# Side-chain changes in a nanobody against a Chloroflexota DUF4258 protein

The target is a DUF4258 domain-containing protein from Chloroflexota.

Target sequence: MGKVISFDESGKFDIYTLRTDVASGKRPLRVTSHAQVEAFKDGLLLADLHYVFEYGEVIEVYPDDQRGLLYSMLPEHNLPAHIVVEDTPREGIIVTAYIPDKGQWTANVRRKGSKGKKR

Starting nanobody (both chains numbered sequentially): QVQLQESGGGLVQAGGSLRLSCAASGRTSSIFVTGWFRQAPGKEREFVAAITWIGGRTNYADSVKGRFTISRDNAKNTVYLQMNSLKPEDTAVYYCAAPSYAGSGFNEIYWGQGTQVTVSS

Co-folded model of the target and the binder:
């Protein structure tokens, strides 16, 4: 449990504030064209991406880009899913989504250092 | 290994309806979801709707919810998009799409050729 500590306010990735803003309508949650295509490749529907946004665990943070990688098991499918979320002042953005490949990830959460392609 | 052929596009007045069809052929046993994307000039290709072949789960872009209905006929390997209450902003080339497990550990998206839908005001 815990928030990732930012080096400055613009570098902080705070999933809880972003979720609160999206739920209240203060900021929209947008899904990029790239994310829609990547999700579709793996049979992830928009509802699945929203589930991971709402309930997923932050497993990596990319402070230079204001992004975090979220993970959840999808309860209706018993499938793991990842999304990358960007936090901006005006909106949350799902920038990519996929089912984590066992060649690139251990236990769906720990990145391996080999044999992957960027998604 | 999978080929997708769209049909049903055309010119329609605002408020009208069209039904798009997407017939799949080739290695169709590997298809698990089929969907529609659209691209208007100068814009990015955007998701419209998808349906799973098992379970029939559907999902729609917010801009089309309540107006568009996706359905499937598994016996014909065909997916349909019923578009009602069409608006000029629905004007786009509509692409049928399906990912396939190609056996390489990577899913690939097979795209149809596209069908033009033009909604006049």
């Amino acid at each position: 449990m815990g928030k990732v500590i930012s080096f400055d306010e613009s570098g902080k990735f705070d999933i809880y504030t972003l979720r609160t803003d999206v739920a209240s309508g203060k900021r929209p949650l947008r899904v990029t064209s790239h994310a829609q295509v990547e999700a579709f490749k793996d049979g992830l529907l928009l509802a699945d991406l929203h589930y991971v946004f709402e309930y997923g665990e932050v497993i990596e943070v990319y402070p230079d880009d204001q992004r975090g990688l979220l993970y959840s098991m999808l309860p209706e499918h018993n499938l793991p899913a990842h999304i990358v979320v960007e936090d901006t002042p005006r909106e949350g953005i799902i920038v990519t989504a996929y089912i984590p490949d066992k060649g690139q990830w251990t236990a769906n959460v720990r990145r391996k250092g080999s044999k992957g392609k960027k998604r | 290994q999978v080929q997708l052929q769209e049909s049903g596009g055309g010119l329609v007045q605002a408020g009208g309806s069209l039904r798009l069809s997407c017939a799949a052929s080739g290695r169709t046993s590997s298809i698990f979801v089929t969907g529609w994307f659209r691209q208007a000039p100068g814009k990015e290709r955007e998701f419209v709707a998808a349906i799973t072949w098992i379970g029939g789960r559907t999902n729609y872009a917010d801009s089309v919810k309540g107006r568009f209905t996706i359905s499937r006929d598994n016996a014909k390997n065909t997916v349909y998009l019923q578009m009602n209450s069409l608006k000029p902003e629905d004007t786009a080339v509509y692409y049928c799409a399906a990912p396939s497990y190609a056996g390489s550990g990577f899913n690939e998206i097979y795209w149809g050729q596209g069908t033009q839908v033009t909604v006049s005001s």

All structures and binding effects here are computed, and however plausible, none has been measured.

## Residues facing target F40 and L45

The first mutant changes V to F at position 33 (CDR1) and I to F at position 109 (CDR3). Relative to the starting design, the initial baseline, predicted affinity decreases sharply. Binder V33 and I109 both lie against target F40, and I109 also meets target K41. The mutant cannot be placed reliably, so crowding by the two rings is only a possibility.

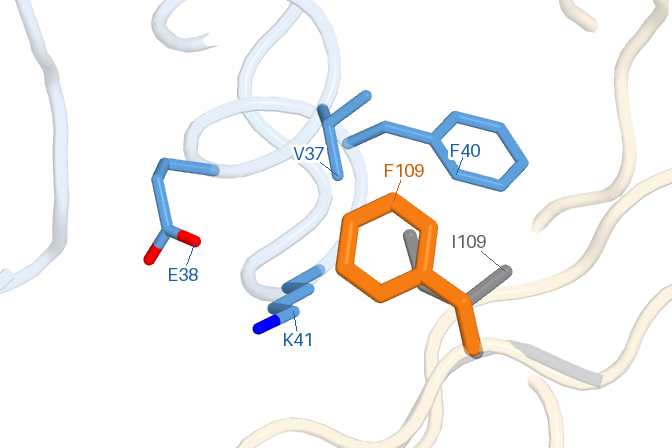
I to F at position 109, overlaid on the earlier pose near target V37, F40 and K41, with the old side chain gray, the new one orange and target residues blue. Throughout, dashed lines are the polar contacts of just the one model drawn; the description keeps to bonds found in a majority of the models.

Pairing V to F at position 33 with T to K at position 52 (CDR2) renders the binder more potent in the prediction. Where V33 reaches only target F40, the ring spans F40, G43 and L45, plausibly burying more nonpolar surface. Binder K52 keeps the contact with target L45, and binder R57 gains a salt bridge to target E76. Both changes enter the baseline and share the credit.

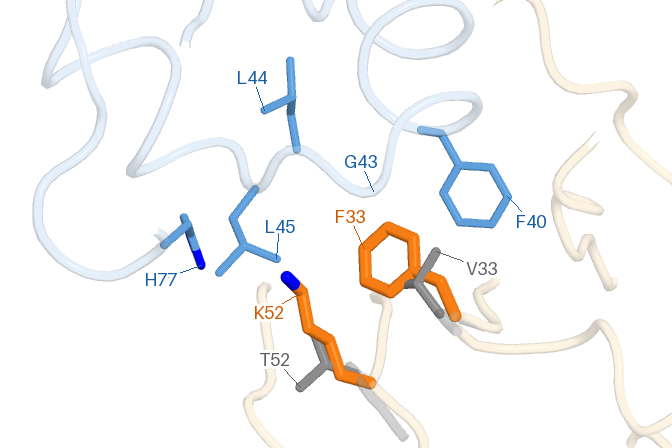
V to F at position 33 and T to K at position 52, with target F40, G43, L45 and H77.

Changing F to T at position 32 and N to L at position 59 is expected to make the nanobody bind far worse. Binder F32 only grazes target K41 and G43, whereas N59 rests against target L45 and L46. Leucine might seem suited to such neighbours, but no dependable complex emerges to show what goes wrong.

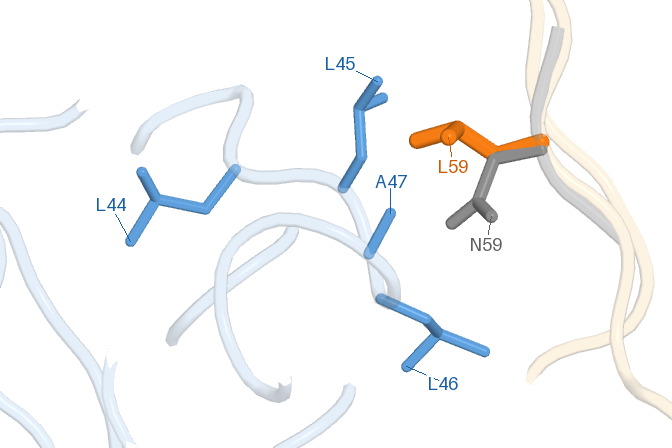
N to L at position 59, overlaid on the earlier pose beside target L45 and L46.

Following K to Q at position 52, F to Y at position 106 and I to F at position 109, modelled affinity falls steeply. The binder docks differently. Its residue 106 leaves target K117 and hydrogen-bonds to the target backbone at F40 and L44. Binder F109 takes over the patch of target F40, G43 and L45, while Q52 loses L45. These new contacts apparently do not compensate for the original arrangement.

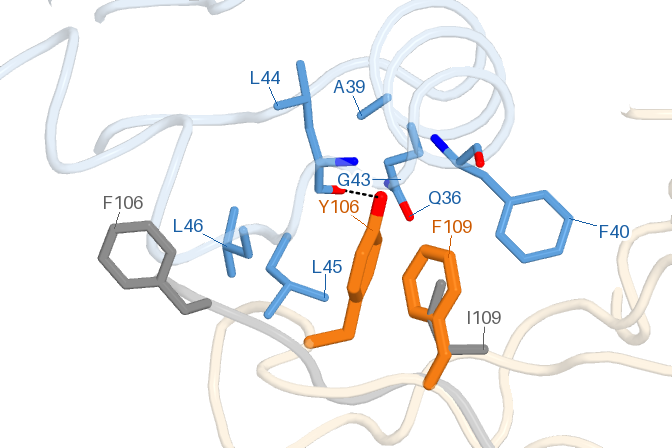
F to Y at position 106 and I to F at position 109 near target F40, L44 and L45, with the old binder overlaid on the new pose.

F to T at position 33, with S to G at position 104, leaves the binder less potent by prediction. Binder T33 retains target F40 but no longer reaches G43 or L45. Residue 104 merely brushes target D101 in either form, so the missing ring is the likelier cause.

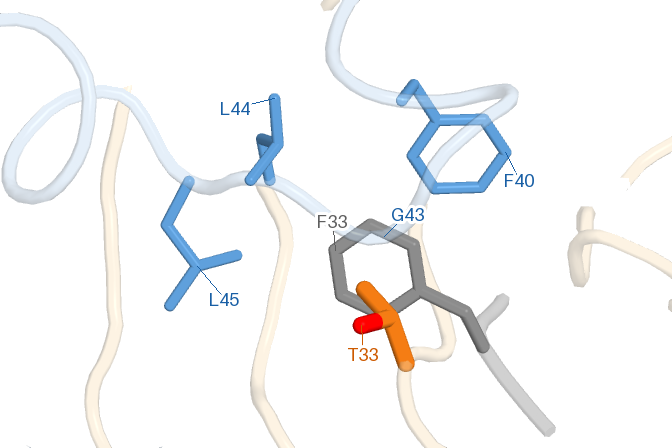
F to T at position 33, with target F40, G43 and L45.

## CDR2, CDR3 and the target's K41 and E76

The next mutant carries R to L at position 57, S to N at position 104 and F to W at position 106, and is predicted to bind about as well as the baseline. Binder L57 trades a salt bridge with target E76 and a hydrogen bond to H77 for nonpolar contact with L45, perhaps an even exchange. Binder N104 has no lasting partner, and residue 106 shifts from target K117 to R119. The baseline is unchanged.

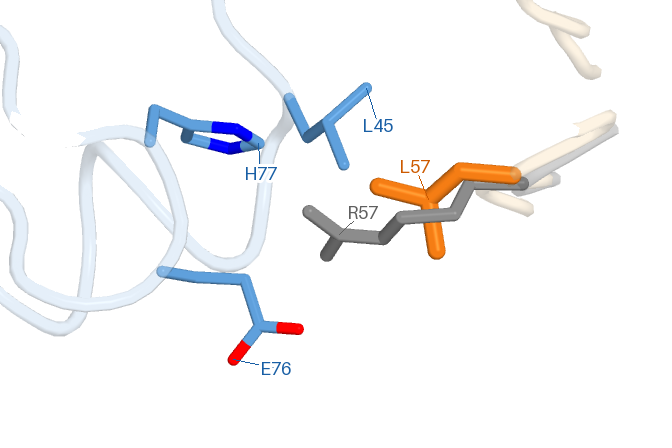
R to L at position 57, with target L45, E76 and H77.

With F to T at position 33 and I to A at position 109, computed affinity drops greatly. No credible pose remains. Both changes remove bulk from around target F40, and the loss exceeds that of the earlier T33 mutant, suggesting that alanine is too short to cover target F40 and K41.

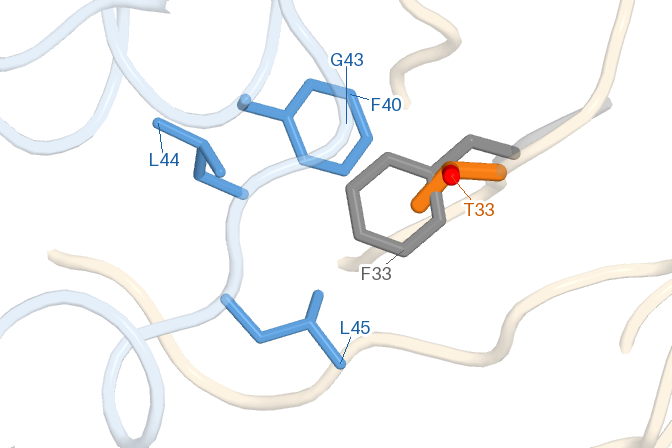
F to T at position 33, beside target F40, G43 and L45.

A to Y at position 50 and N to S at position 107 render the modelled binder much less potent. Binder A50 sits against target F40, where a tyrosine may not fit. Binder N107 hydrogen-bonds to the backbone of target K41, which the shorter serine may not reach. The mutant's placement is too uncertain to distinguish these explanations.

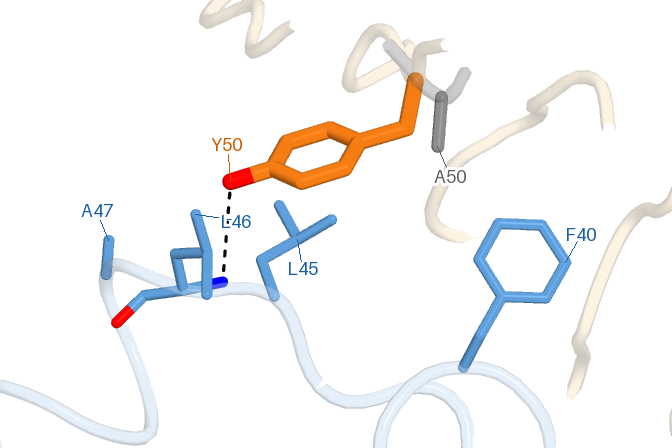
A to Y at position 50, with target F40, L45 and L46.

Together, K to T at position 52, G to N at position 105 and I to L at position 109 make predicted binding far worse. No reliable docking is found. In the baseline, binder K52 meets target L45 and I109 meets F40 and K41. Binder G105 has no steady partner, although losing a glycine could restrict the loop's shape.

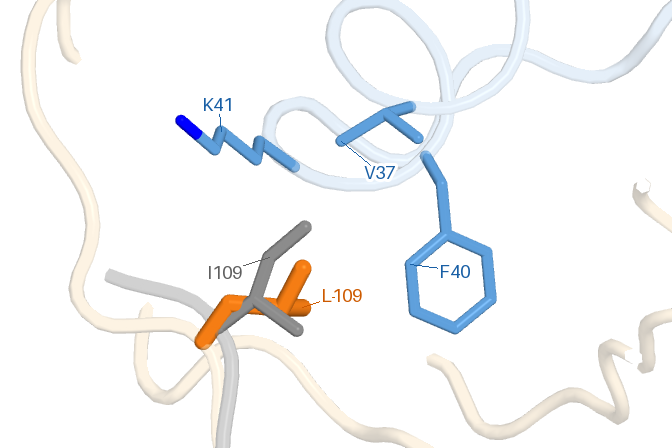
I to L at position 109, with target V37, F40 and K41.

After G to V at position 35, K to Q at position 52 and N to Y at position 107, expected affinity decreases greatly. The complex is poorly defined. Valine adds bulk where binder G35 just skims target F40, and tyrosine removes the amide of binder N107, which bonds to the target K41 backbone. Either could matter, as could losing the lysine beside target L45.

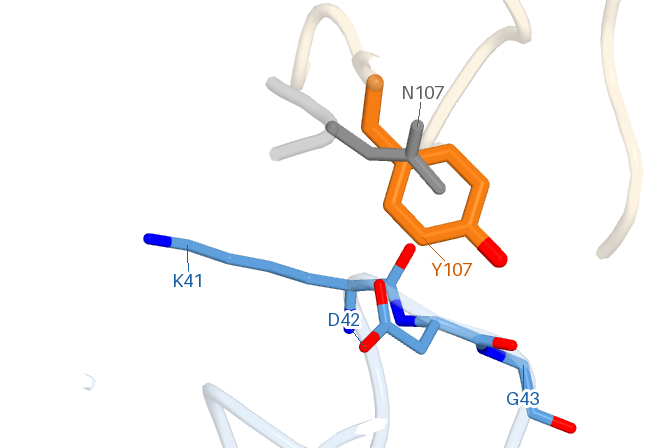
N to Y at position 107, overlaid on the earlier pose near target K41, D42 and G43.

## The target's G43 to L46 stretch and its neighbours

Combining F to T at position 33, K to T at position 52 and G to N at position 105 renders the binder far less potent in the model. It finds no convincing pose. The first two changes shorten side chains that both meet target L45, which may leave that leucine poorly covered.

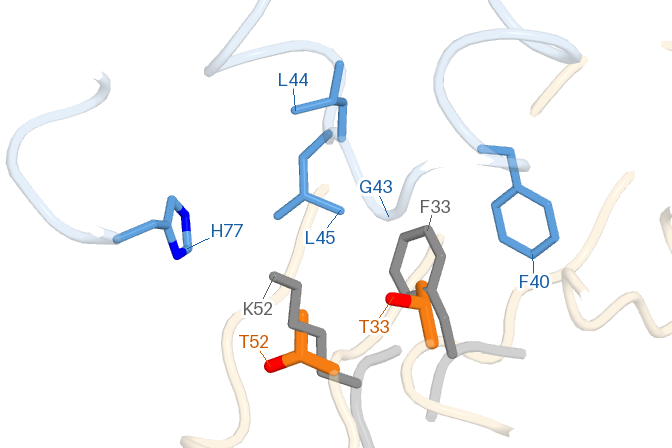
F to T at position 33 and K to T at position 52, with target F40, G43 and L45.

F to H at position 33, R to T at position 57 and I to W at position 109 are predicted to make binding much worse. Histidine brings polarity to the patch around target F40 and L45, threonine cannot form a salt bridge with target E76, and tryptophan adds bulk beside F40 and K41. Without a trustworthy structure, each remains a candidate cause.

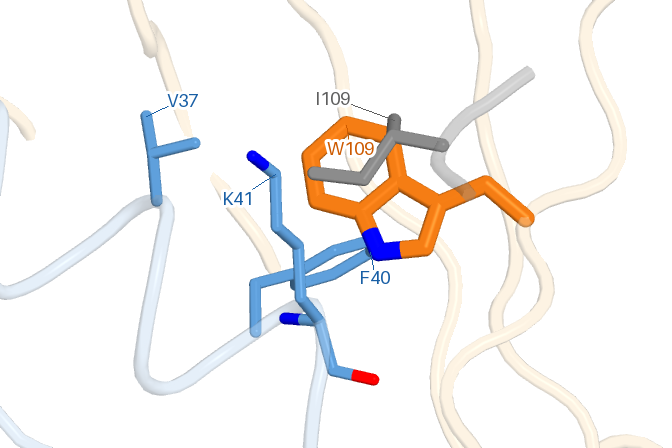
I to W at position 109, with target V37, F40 and K41.

Following W to L at position 53, P to L at position 99 and I to F at position 109, predicted affinity increases. Binder F109 keeps target F40 and K41, L99 keeps only K41, and residue 53 has no stable contact in either form. Binder K52 gains a hydrogen bond to the target G43 backbone, while N107 loses hold of K41. Since F109 also occurs in two much weaker mutants, its effect seems to depend on context, perhaps on replacing the rigid proline. All three changes join the baseline.

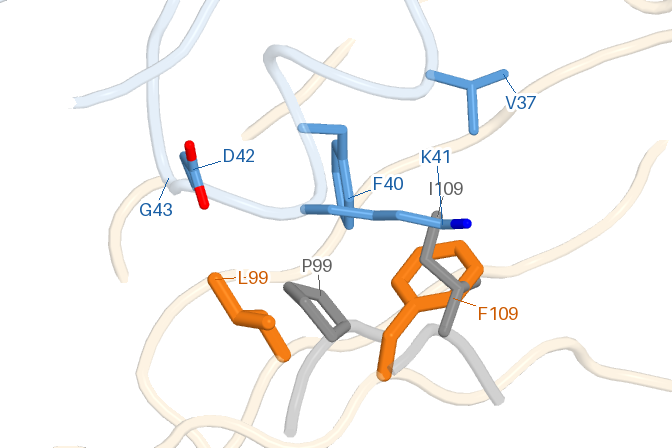
P to L at position 99 and I to F at position 109, with target V37, F40 and K41.

F to T at position 33, K to T at position 52 and L to V at position 99 yield a binder modelled as far less potent. Binder T33 touches only target F40, T52 loses both G43 and L45, and N59 loses its hydrogen bond to the L46 backbone. Binder V99 adds contact with target F40 and N107 regains its bond to K41, but these apparently cannot offset the weakened hold on target residues 43 to 46.

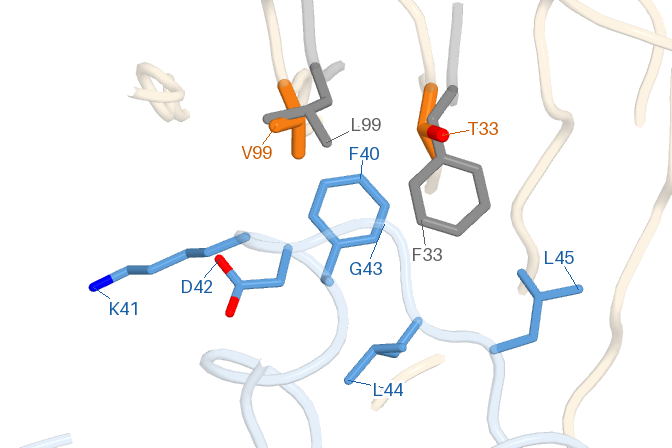
F to T at position 33 and L to V at position 99, with target F40, K41, G43 and L45.

The mutant with R to W at position 57, A to F at position 98 and L to D at position 99 is computed to bind far worse. Its position on the target is unresolved. In this baseline, binder R57 forms salt bridges with target D48 and E76, which tryptophan cannot. Binder F98 may crowd target F40, and D99 replaces a nonpolar contact with target K41 by a charge that could be costly to bury.

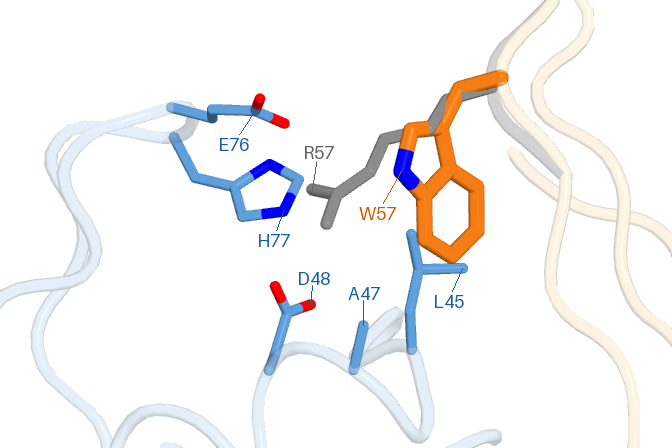
R to W at position 57, overlaid on the earlier pose near target L45, D48, E76 and H77.

## The interface rim and framework

With T to V at position 34, Y to R at position 101 and F to S at position 106, modelled affinity rises. Binder residue 34 only brushes target F40 before and after, and the other two have no steady partners. Binder N107 recovers its bond to the target K41 backbone, while A50 loses F40. The contacts do not clearly explain the gain, which may be indirect. All three changes are carried forward.

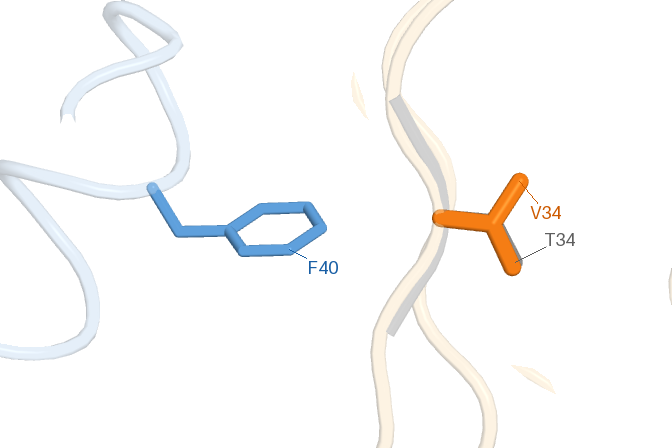
T to V at position 34, beside target F40.

R to H at position 57, N to M at position 59 and A to V at position 97 render the binder much less potent by prediction. Binder H57 keeps target L45 but loses the E76 salt bridge. Binder M59 adds contact with target F40 but gives up the hydrogen bond to the L46 backbone, and V97 still meets F40. Binder framework residues F37, E44 and R45 lose contacts with target Q36 or S33, suggesting that the added bulk shifts the binder on the target helix.

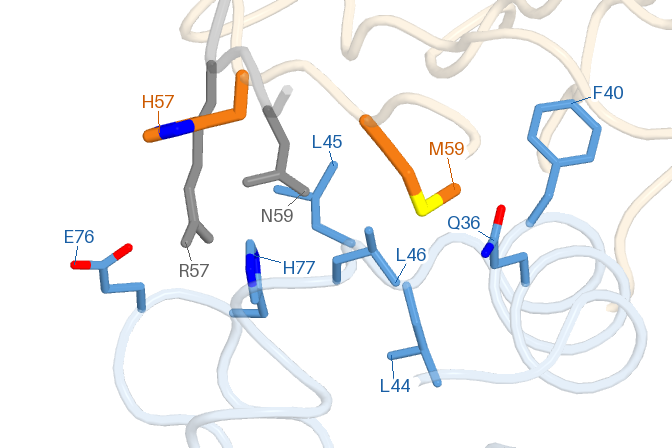
R to H at position 57 and N to M at position 59, with target F40, L45, L46 and E76.

## The whole interface

The best design is the baseline that acquired V34, R101 and S106, and it also carries F33, K52, L53, L99 and F109. It is predicted to bind far better than the starting nanobody, with moderate confidence in the modelled interface.

Final sequence: QVQLQESGGGLVQAGGSLRLSCAASGRTSSIFFVGWFRQAPGKEREFVAAIKLIGGRTNYADSVKGRFTISRDNAKNTVYLQMNSLKPEDTAVYYCAALSRAGSGSNEFYWGQGTQVTVSS

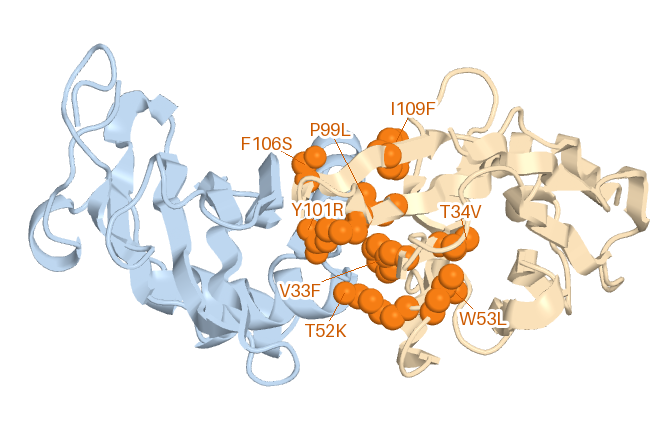
The final complex, with the target pale blue, the binder pale orange and side chains that differ from the start shown as orange spheres.

The predictions favor a nonpolar enclosure for target F40, built from binder F33, F37, A97 and F109, with L99 against target K41. Binder framework residues F37, E44, R45, F47 and W111 cover the target helix at S33, Q36 and V37. Position 33 appears to need a nonpolar ring that also reaches target G43 and L45. Position 109 accepts isoleucine or, in a suitable context, phenylalanine.

Around this core, the predictions favor polar side chains that bond to the target backbone: binder K52 to G43, N59 to L46 and N107 to K41. Binder R57 pairs with target E76, although leucine against target L45 is tolerated in one mutant.

The models disfavor mutants that replace binder F33, K52, N59 or N107, or that enlarge the small residues near target F40 at binder positions 35, 50, 97 and 98. Every mutant combines several changes, so these preferences are inferences from combinations.